The target is an addiction module antidote protein of the HigA family, from Prevotellaceae.

Target sequence: MAVHPGMMIKPELDERGISQKEFAKILGTQPSHLSEVLNGKRALTTELAVKIENAIGLPAKILLSAQTQYELESTVEDNQHETVALTIPVRDRNLLQELVRKFGWACVF

Starting antibody Fv, numbered sequentially along each chain: VH: EVQLVESGGGLIQPGGSLRLSCVVSGFDVGTVVMSWIRQAPGKGLEWVSVIINKVEMHYADSVKGRFTISRDSSQNTLYLQMNSLRAEDTAVYYCARLGSGLAAWGQGTLVTVSS VL: DIQMTQSPSPLSASVGDRVTITCQASQDISKDLNWYQQKPGKAPKLLIHDATNLQAGVPSRFSGSGSGTDFTFTISSLQPEDIATYYCQQDKTNRYTFGGGTKVEIK

The two are predicted to dock like this:
């Protein structure tokens, strides 16, 4: 149920037509390292989140909050669900719609 | 929809300067990796320069110190400032976007350096 | 800089022939090798990226293989429209060096 940062980043790259290889060069990171972050296999660092915000405009705070929530839900076996309210810029509305559609999120606007 | 259009080529004397422009449509020039490639008449392709992001640019050794790559996102235009031109700089100059390979190229602009 | 060495250059072949072009990098570039086709008076056209991946719209008779330092580009059955010069190019580093080119001609 939790969204990791790669689920927000990948659609933005697709919309802009930016490949992961190209994005790795822009960020100054290895393609394999970026791939692992985007697939939730490696934690998003603050440094990388800032670079991503500078490159494509996704706020680093939102990305890091998603990483933290993903880690909490991945390590907790409690069946209780918590609601998280996110503020997303209007230009990211398509990203939000795809996330809701794909993962069944309850959105509070 | 993606288009790259170079301009600014021409005939120039050795030691002169030219600025090439590459007007881009279909994507934001400031958010992607852009490169200049040249081809001397009858010769192969030679990589010239790349702009990676706001702070990272690279140049072939043959042009380092004489050429400067830059871009202006408000005009969606990539530039190549060429100073201290030499006869061996004579070539068609292409701008290209580097993604998974150089998939988008302009038509090229000819620079001739001759006394 | 990474030097890229193409062979043969030039290459003469008949329509229907299998054409093979090799590209050797001076150091390990993993699979970060691209192949381009250029016809006279035109800009290069990307055919294959990352050693093996065919660009959309590129005929399936074109293929690429290799990793590390040794790469191969193949046209399985040469067609008249394939007469062109072919280039390899590495993008492992931020200095995107090209091979010297292979001009494919009709015998």
């Amino acid at each position: 149920m939790a969204v990791h940062p790669g689920m927000m980043i990948k659609p933005e790259l697709d919309e802009r037509g930016i490949s992961q290889k190209e994005f790795a060069k822009i960020l100054g990171t290895q393609p394999s390292h970026l791939s692992e972050v985007l697939n939730g296999k490696r934690a998003l660092t603050t440094e990388l989140a800032v670079k991503i915000e500078n490159a494509i405009g996704l706020p680093a705070k939102i990305l890091l909050s998603a990483q933290t929530q993903y880690e909490l839900e991945s390590t907790v076996e409690d069946n209780q669900h918590e609601t998280v309210a996110l503020t997303i810029p209007v230009r990211d509305r398509n990203l939000l719609q795809e996330l809701v559609r794909k993962f069944g999120w309850a959105c509070v606007f | 929809e993606v288009q790259l259009v170079e301009s600014g080529g021409g005939l120039i004397q050795p030691g002169g300067s030219l600025r090439l422009s590459c007007v881009v449509s279909g994507f934001d020039v400031g958010t992607v990796v852009m490169s200049w490639i040249r081809q001397a008449p009858g010769k192969g392709l030679e990589w010239v320069s790349v702009i990676i992001n706001k702070v990272e640019m690279h140049y072939a050794d043959s042009v380092k110190g004489r050429f400067t790559i830059s871009r202006d996102s408000s005009q969606n235009t990539l530039y190549l400032q060429m100073n201290s031109l030499r006869a061996e700089d004579t070539a068609v100059y292409y701008c290209a976007r580097l993604g998974s390979g150089l998939a988008a190229w302009g038509q090229g602009t000819l620079v001739t350096v001759s006394s | 800089d990474i030097q890229m060495t193409q062979s043969p250059s030039p290459l003469s072949a008949s329509v229907g022939d299998r054409v093979t072009i090799t590209c050797q990098a001076s150091q390990d570039i993993s699979k970060d090798l691209n192949w381009y086709q250029q016809k006279p008076g035109k800009a290069p056209k990307l055919l294959i990226h990352d050693a093996t991946n065919l660009q959309a719209g590129v005929p399936s008779r074109f293929s690429g293989s290799g990793s590390g330092t040794d790469f191969t580009f193949t046209i399985s059955s040469l067609q008249p429209e394939d007469i062109a010069t072919y280039y390899c190019q590495q993008d492992k580093t931020n200095r995107y060096t090209f091979g010297g080119g292979t001009k494919v001609e009709i015998k």

All structures and binding outcomes here are computed, and none has experimental support.

Would heavy Thr31Ser/Val33Gln make the antibody bind any differently from the starting design?

Prediction: Yes, more weakly. Heavy Val33 packs against target Ile26 and makes a backbone hydrogen bond to target Glu22, while heavy Thr31 grazes nearby residues. The mutant has no reliable pose. Polar glutamine may suit Ile26 poorly, but the two mutations cannot be separated.

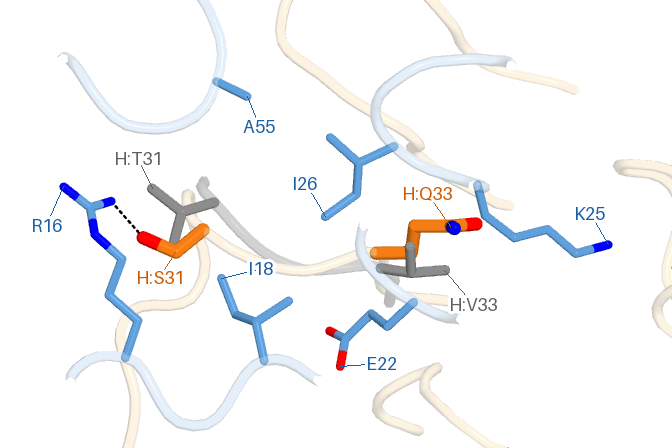
Heavy Thr31Ser/Val33Gln near target Arg16, Ile18, Glu22 and Ile26, with old side chains gray, new ones orange and target residues blue. Each close-up shows one of several predicted models, with close polar atoms joined by dashes; some don't hold up in repeat predictions, and the text doesn't count them.

Imagine the starting design with heavy Thr31Val/Ser100Asn. How would its affinity compare?

Prediction: Higher, and both mutations are kept. In CDR-H1, valine brushes target Arg16, Ile18, Ile26 and Ala55, as threonine did. In CDR-H3, asparagine still grazes target Ser19 and now reaches Lys21. Losing a hydroxyl beside a largely nonpolar patch may help, though these faint contacts settle little.

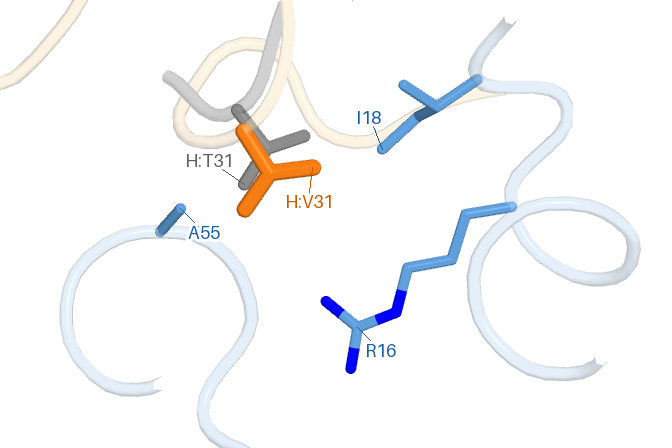
Heavy Thr31Val beside target Arg16, Ile18 and Ala55.

Is binding enhanced by adding heavy Gly30Ser?

Prediction: No, it is essentially unaltered. Neither residue holds a steady contact with the target, although nearby heavy Val32 gains packing against target Glu22. Glycine stays.

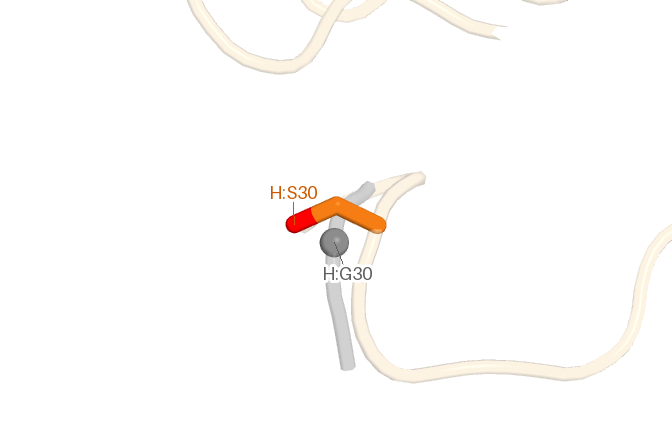
Heavy Gly30Ser, with no target residue close enough to draw.

What consequence does heavy Val31Ile/Leu102Tyr with light Thr52Ser have for binding?

Prediction: It becomes stronger, making this the best design so far. Heavy Ile31 packs against target Arg16 and Ile18, which valine only brushed, and light Tyr96 gains a hydrogen bond to target Lys25. The other mutated positions make no steady contact before or after. Isoleucine's extra carbon is a plausible cause, but is not tested alone.

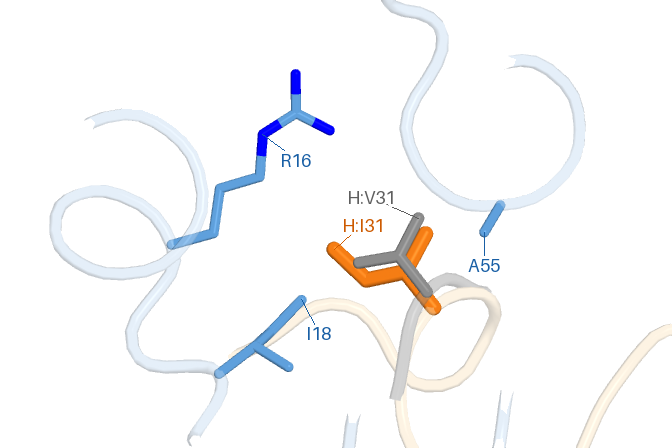
Heavy Val31Ile beside target Arg16, Ile18 and Ala55.

What would you expect heavy Ile31Thr/Glu56Asn to do to target engagement?

Prediction: Probably weaken it, so neither is kept. Smaller, more polar threonine only skims target Arg16 and Ile18. Heavy Ile52 gains packing on target Ile26, but light Tyr96 loses its hydrogen bond. Heavy position 56 has no steady contact either way, which makes position 31 the likelier cause.

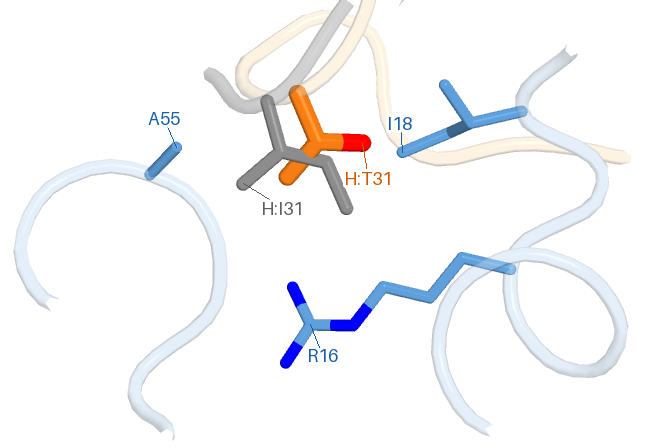
Heavy Ile31Thr beside target Arg16, Ile18 and Ala55.

Would heavy Ile31Phe bind any differently from the best design so far?

Prediction: Yes, more weakly. Phenylalanine keeps the packing on target Arg16 but loses Ile18. A flat ring apparently fits this patch less well than a branched aliphatic chain, so isoleucine stays.

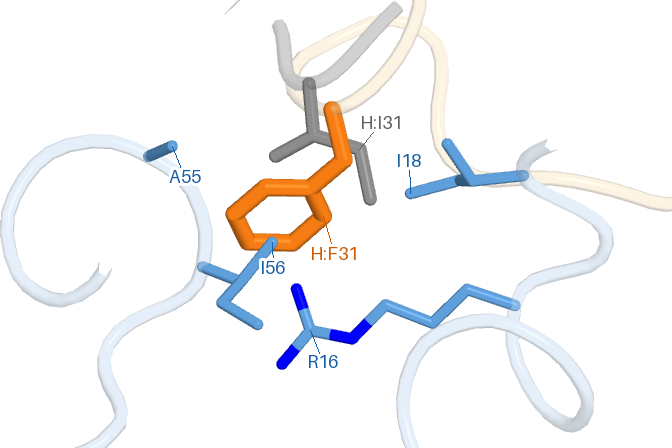
Heavy Ile31Phe among target Arg16, Ile18, Ala55 and Ile56.

Suppose the only changes are heavy Val33Ala and light Lys92Tyr. How would affinity compare?

Prediction: Much lower, and the pair is dropped. No dependable pose emerges. Heavy Val33 packs against target Glu22 and Ile26, whereas light Lys92 only grazes target Lys25. Trimming valine could leave a gap, though the bulky tyrosine may also contribute.

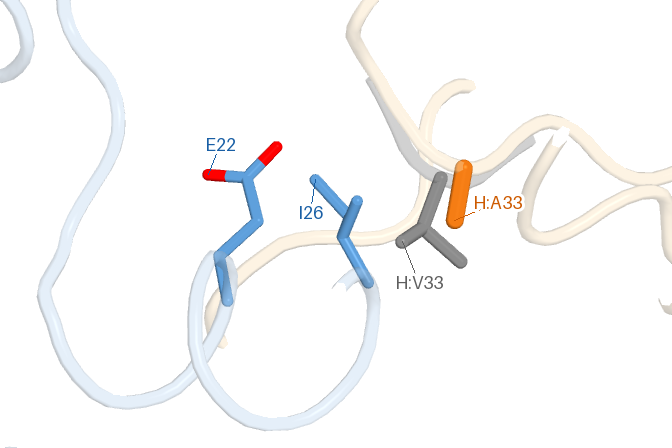
Heavy Val33Ala beside target Glu22 and Ile26.

Does heavy Leu98Ile with light Tyr96Trp enhance binding?

Prediction: No, it diminishes binding and is set aside. Both original residues pack against target Lys25, and the tyrosine also hydrogen bonds to it. Isoleucine loses steady contact, while tryptophan, lacking the hydroxyl, hardly reaches the lysine. Even conservative swaps seem able to disturb this fit.

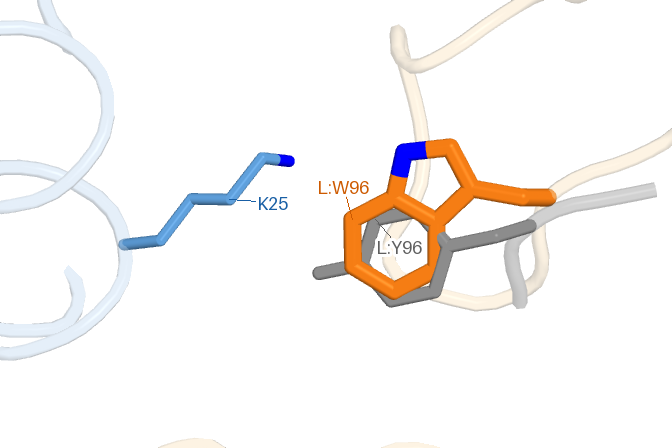
Light Tyr96Trp beside target Lys25.

What happens to binding with heavy Arg97Lys/Leu98Ile and light Tyr96Arg?

Prediction: It becomes far weaker, and none is kept. The pose is uncertain. Heavy Arg97 forms a salt bridge with target Glu22 and hydrogen bonds to the backbone of target Gly17. Lysine keeps the charge but may not span both, and light Arg96 could repel target Lys25.

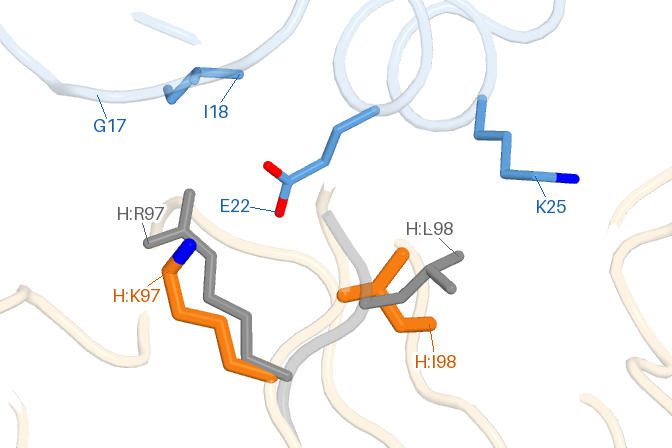
Heavy Arg97Lys/Leu98Ile near target Gly17, Ile18, Glu22 and Lys25, with the two designs superimposed.

How should heavy Arg97Asn with light Tyr96Phe affect engagement?

Prediction: It probably weakens sharply, so the pair is discarded. Again no pose is trustworthy. Short, neutral asparagine cannot form the salt bridge to target Glu22, and phenylalanine lacks the hydroxyl for bonding to target Lys25. Either loss could matter.

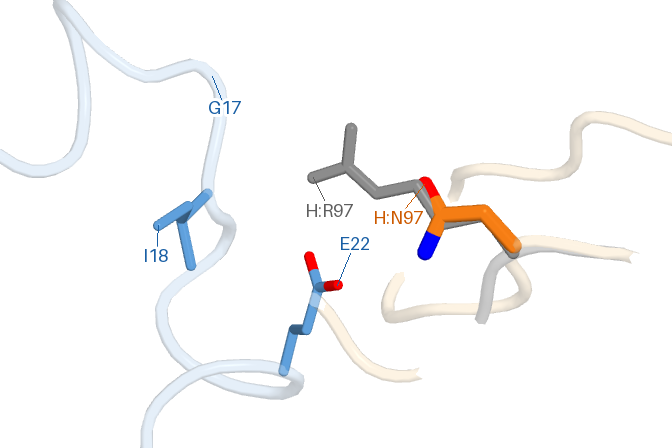
Heavy Arg97Asn near target Gly17, Ile18 and Glu22, with the two designs superimposed.

Would heavy Gly101Leu change how the antibody binds?

Prediction: Yes, it binds much more strongly and becomes the best design so far. Glycine has no steady contact, and leucine itself only brushes target Ser19. However, heavy Asn100 now packs on Ser19, and heavy Tyr102 on target Gly17 and Ile18. Replacing flexible glycine may settle CDR-H3 against this target loop. The gain comes despite target Lys25 losing its packing with heavy Leu98 and its hydrogen bond with light Tyr96.

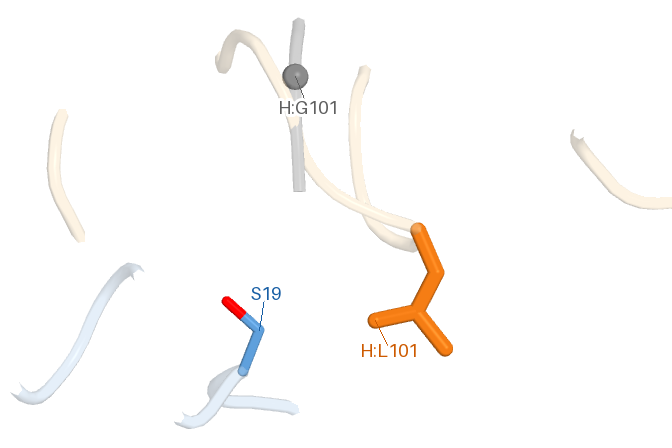
Heavy Gly101Leu beside target Ser19, with the two designs superimposed.

Picture this design with light Asn94Leu alone. How would its affinity compare?

Prediction: Far lower, so asparagine stays. This CDR-L3 residue hydrogen bonds to target Lys25, which leucine's side chain cannot do, and the mutant finds no convincing pose. The lysine's charged tip seems to need a polar partner here.

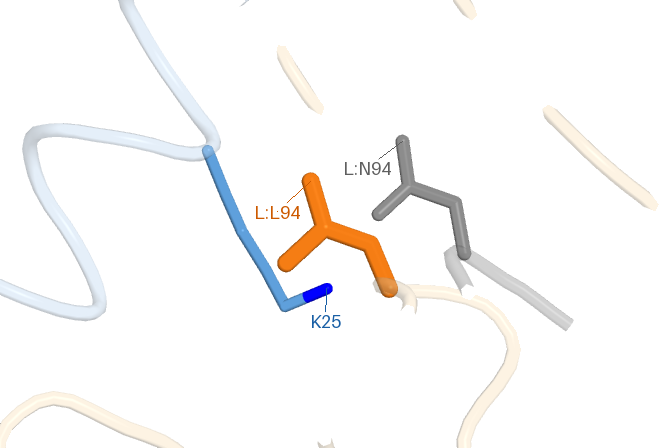
Light Asn94Leu beside target Lys25, with the two designs superimposed.

Is binding enhanced by heavy Ile31Phe now that heavy Leu101 is present?

Prediction: No, it is diminished. The ring again packs on target Arg16 without Ile18, so the preference for isoleucine holds in both backgrounds.

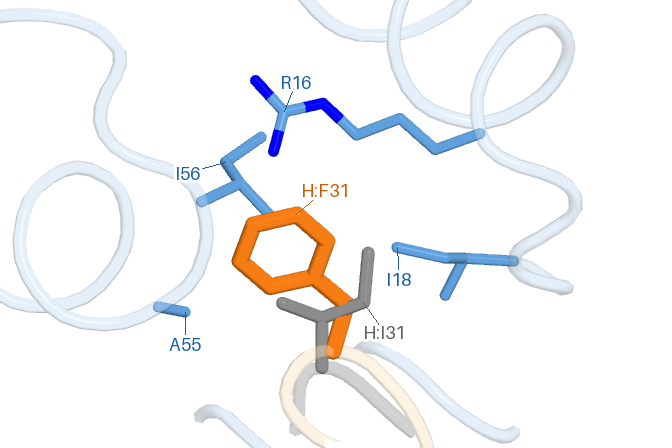
Heavy Ile31Phe among target Arg16, Ile18, Ala55 and Ile56.

What does heavy Ile52Ala do to binding?

Prediction: It makes it far weaker, and isoleucine is retained. Both residues merely graze target Lys25 and Ile26, and heavy Asn100 even gains a hydrogen bond to target Ser19. The contacts do not explain the drop; isoleucine's bulk may support CDR-H2.

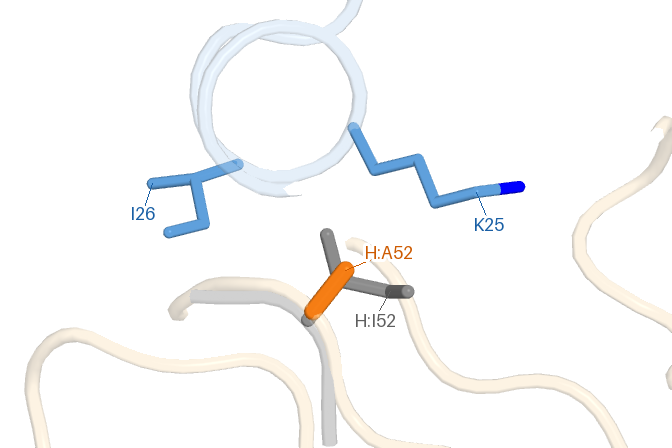
Heavy Ile52Ala beside target Lys25 and Ile26.

What would heavy Asn100Lys mean for engagement?

Prediction: Probably a large loss, so asparagine remains. Lysine only skims target Ser19, where asparagine packed. Heavy Leu101 gains packing there, but heavy Tyr102 loses its packing on target Ile18 and Ser19, and heavy Val32 on target Glu22. A long, charged side chain may unsettle the loop.

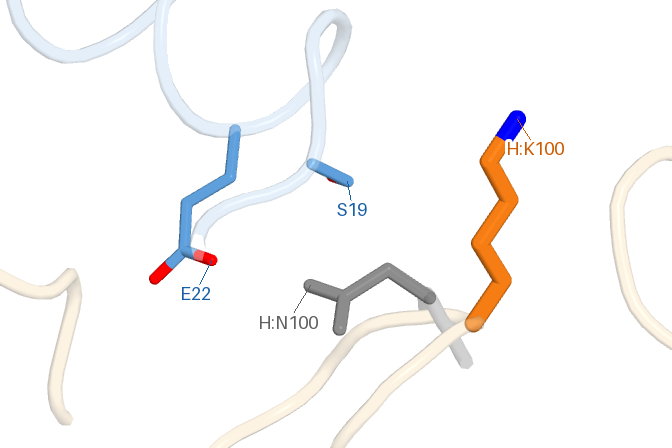
Heavy Asn100Lys near target Ser19 and Glu22.

Would heavy Ile52Met/Tyr102Val with light Tyr96Glu bind differently from the best design so far?

Prediction: Yes, much more weakly, and all are dropped. Methionine packs on target Lys25 and glutamate forms a salt bridge with it. Yet valine only grazes target Gly17, where tyrosine covered Gly17, Ile18 and Ser19. Heavy Val32, Val33 and Asn100 also lose packing, while heavy Leu101 gains some. The new contacts apparently cannot offset these losses.

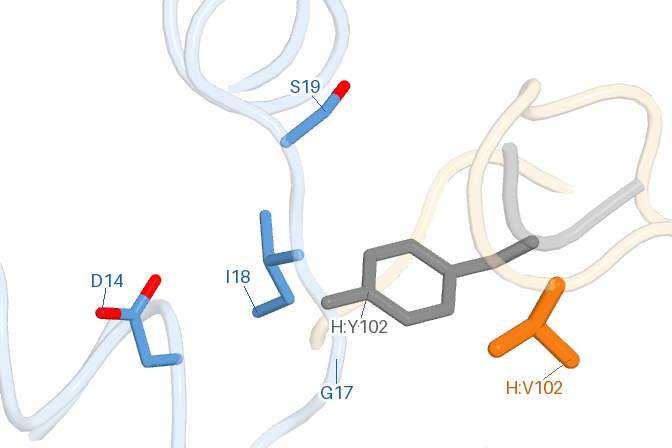
Heavy Tyr102Val near target Asp14, Gly17, Ile18 and Ser19.

Imagine instead heavy Val32Ala/Tyr102Arg with light Asp50Phe. How would affinity compare?

Prediction: Much lower, and none is carried forward. Alanine only brushes target Glu22, where valine packed, and arginine keeps just Gly17 of tyrosine's partners. Phenylalanine removes a salt bridge to target Lys21. Heavy Asn100 loses its packing, and heavy Ile31 shifts from target Arg16 toward Ile26, Ala55 and Ile56. No one mutation can be singled out.

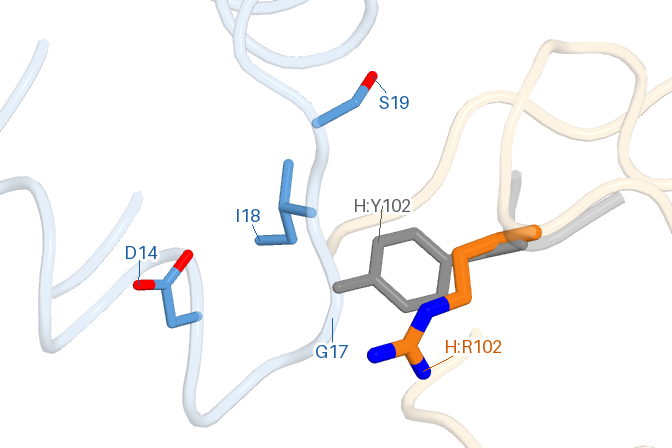
Heavy Tyr102Arg near target Asp14, Gly17, Ile18 and Ser19.

The best design overall carries heavy Thr31Ile/Ser100Asn/Gly101Leu/Leu102Tyr and light Thr52Ser. It has a confidently modelled interface and is predicted to bind far better than the starting design.

Final sequence: VH: EVQLVESGGGLIQPGGSLRLSCVVSGFDVGIVVMSWIRQAPGKGLEWVSVIINKVEMHYADSVKGRFTISRDSSQNTLYLQMNSLRAEDTAVYYCARLGNLYAAWGQGTLVTVSS VL: DIQMTQSPSPLSASVGDRVTITCQASQDISKDLNWYQQKPGKAPKLLIHDASNLQAGVPSRFSGSGSGTDFTFTISSLQPEDIATYYCQQDKTNRYTFGGGTKVEIK

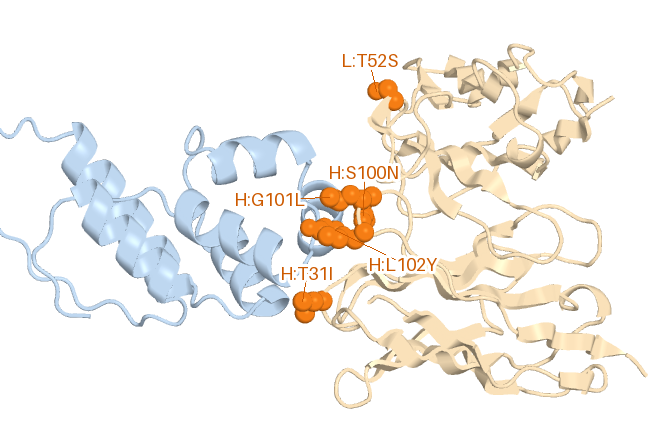
The final complex, with the target pale blue, the antibody pale orange and side chains that differ from the start as orange spheres.

For this target, the predictions favor close packing alongside matched polar contacts. Isoleucine at heavy 31 suits target Arg16 and Ile18, and valines at heavy 32 and 33 cover target Glu22 and Ile26. Heavy Asn100 and Tyr102 lie against the target's Gly17 to Ser19 loop, apparently helped by leucine at heavy 101.

In the modelled polar network, heavy Arg97 pairs with target Glu22 and the Gly17 backbone, and heavy Asn53 bonds to the target Ile26 backbone. Light Asp50 and Asp91 balance target Lys21. Target Lys25 takes backbone hydrogen bonds from light Asp91 and Thr93, a hydrogen bond from light Asn94 and packing from light Tyr96.

The predictions argue most directly against phenylalanine at heavy 31, alanine at heavy 52, lysine at heavy 100 and leucine at light 94. Replacing heavy Val33, Arg97 or Tyr102, or light Tyr96, also looks unfavorable, though that evidence comes only from combined mutations.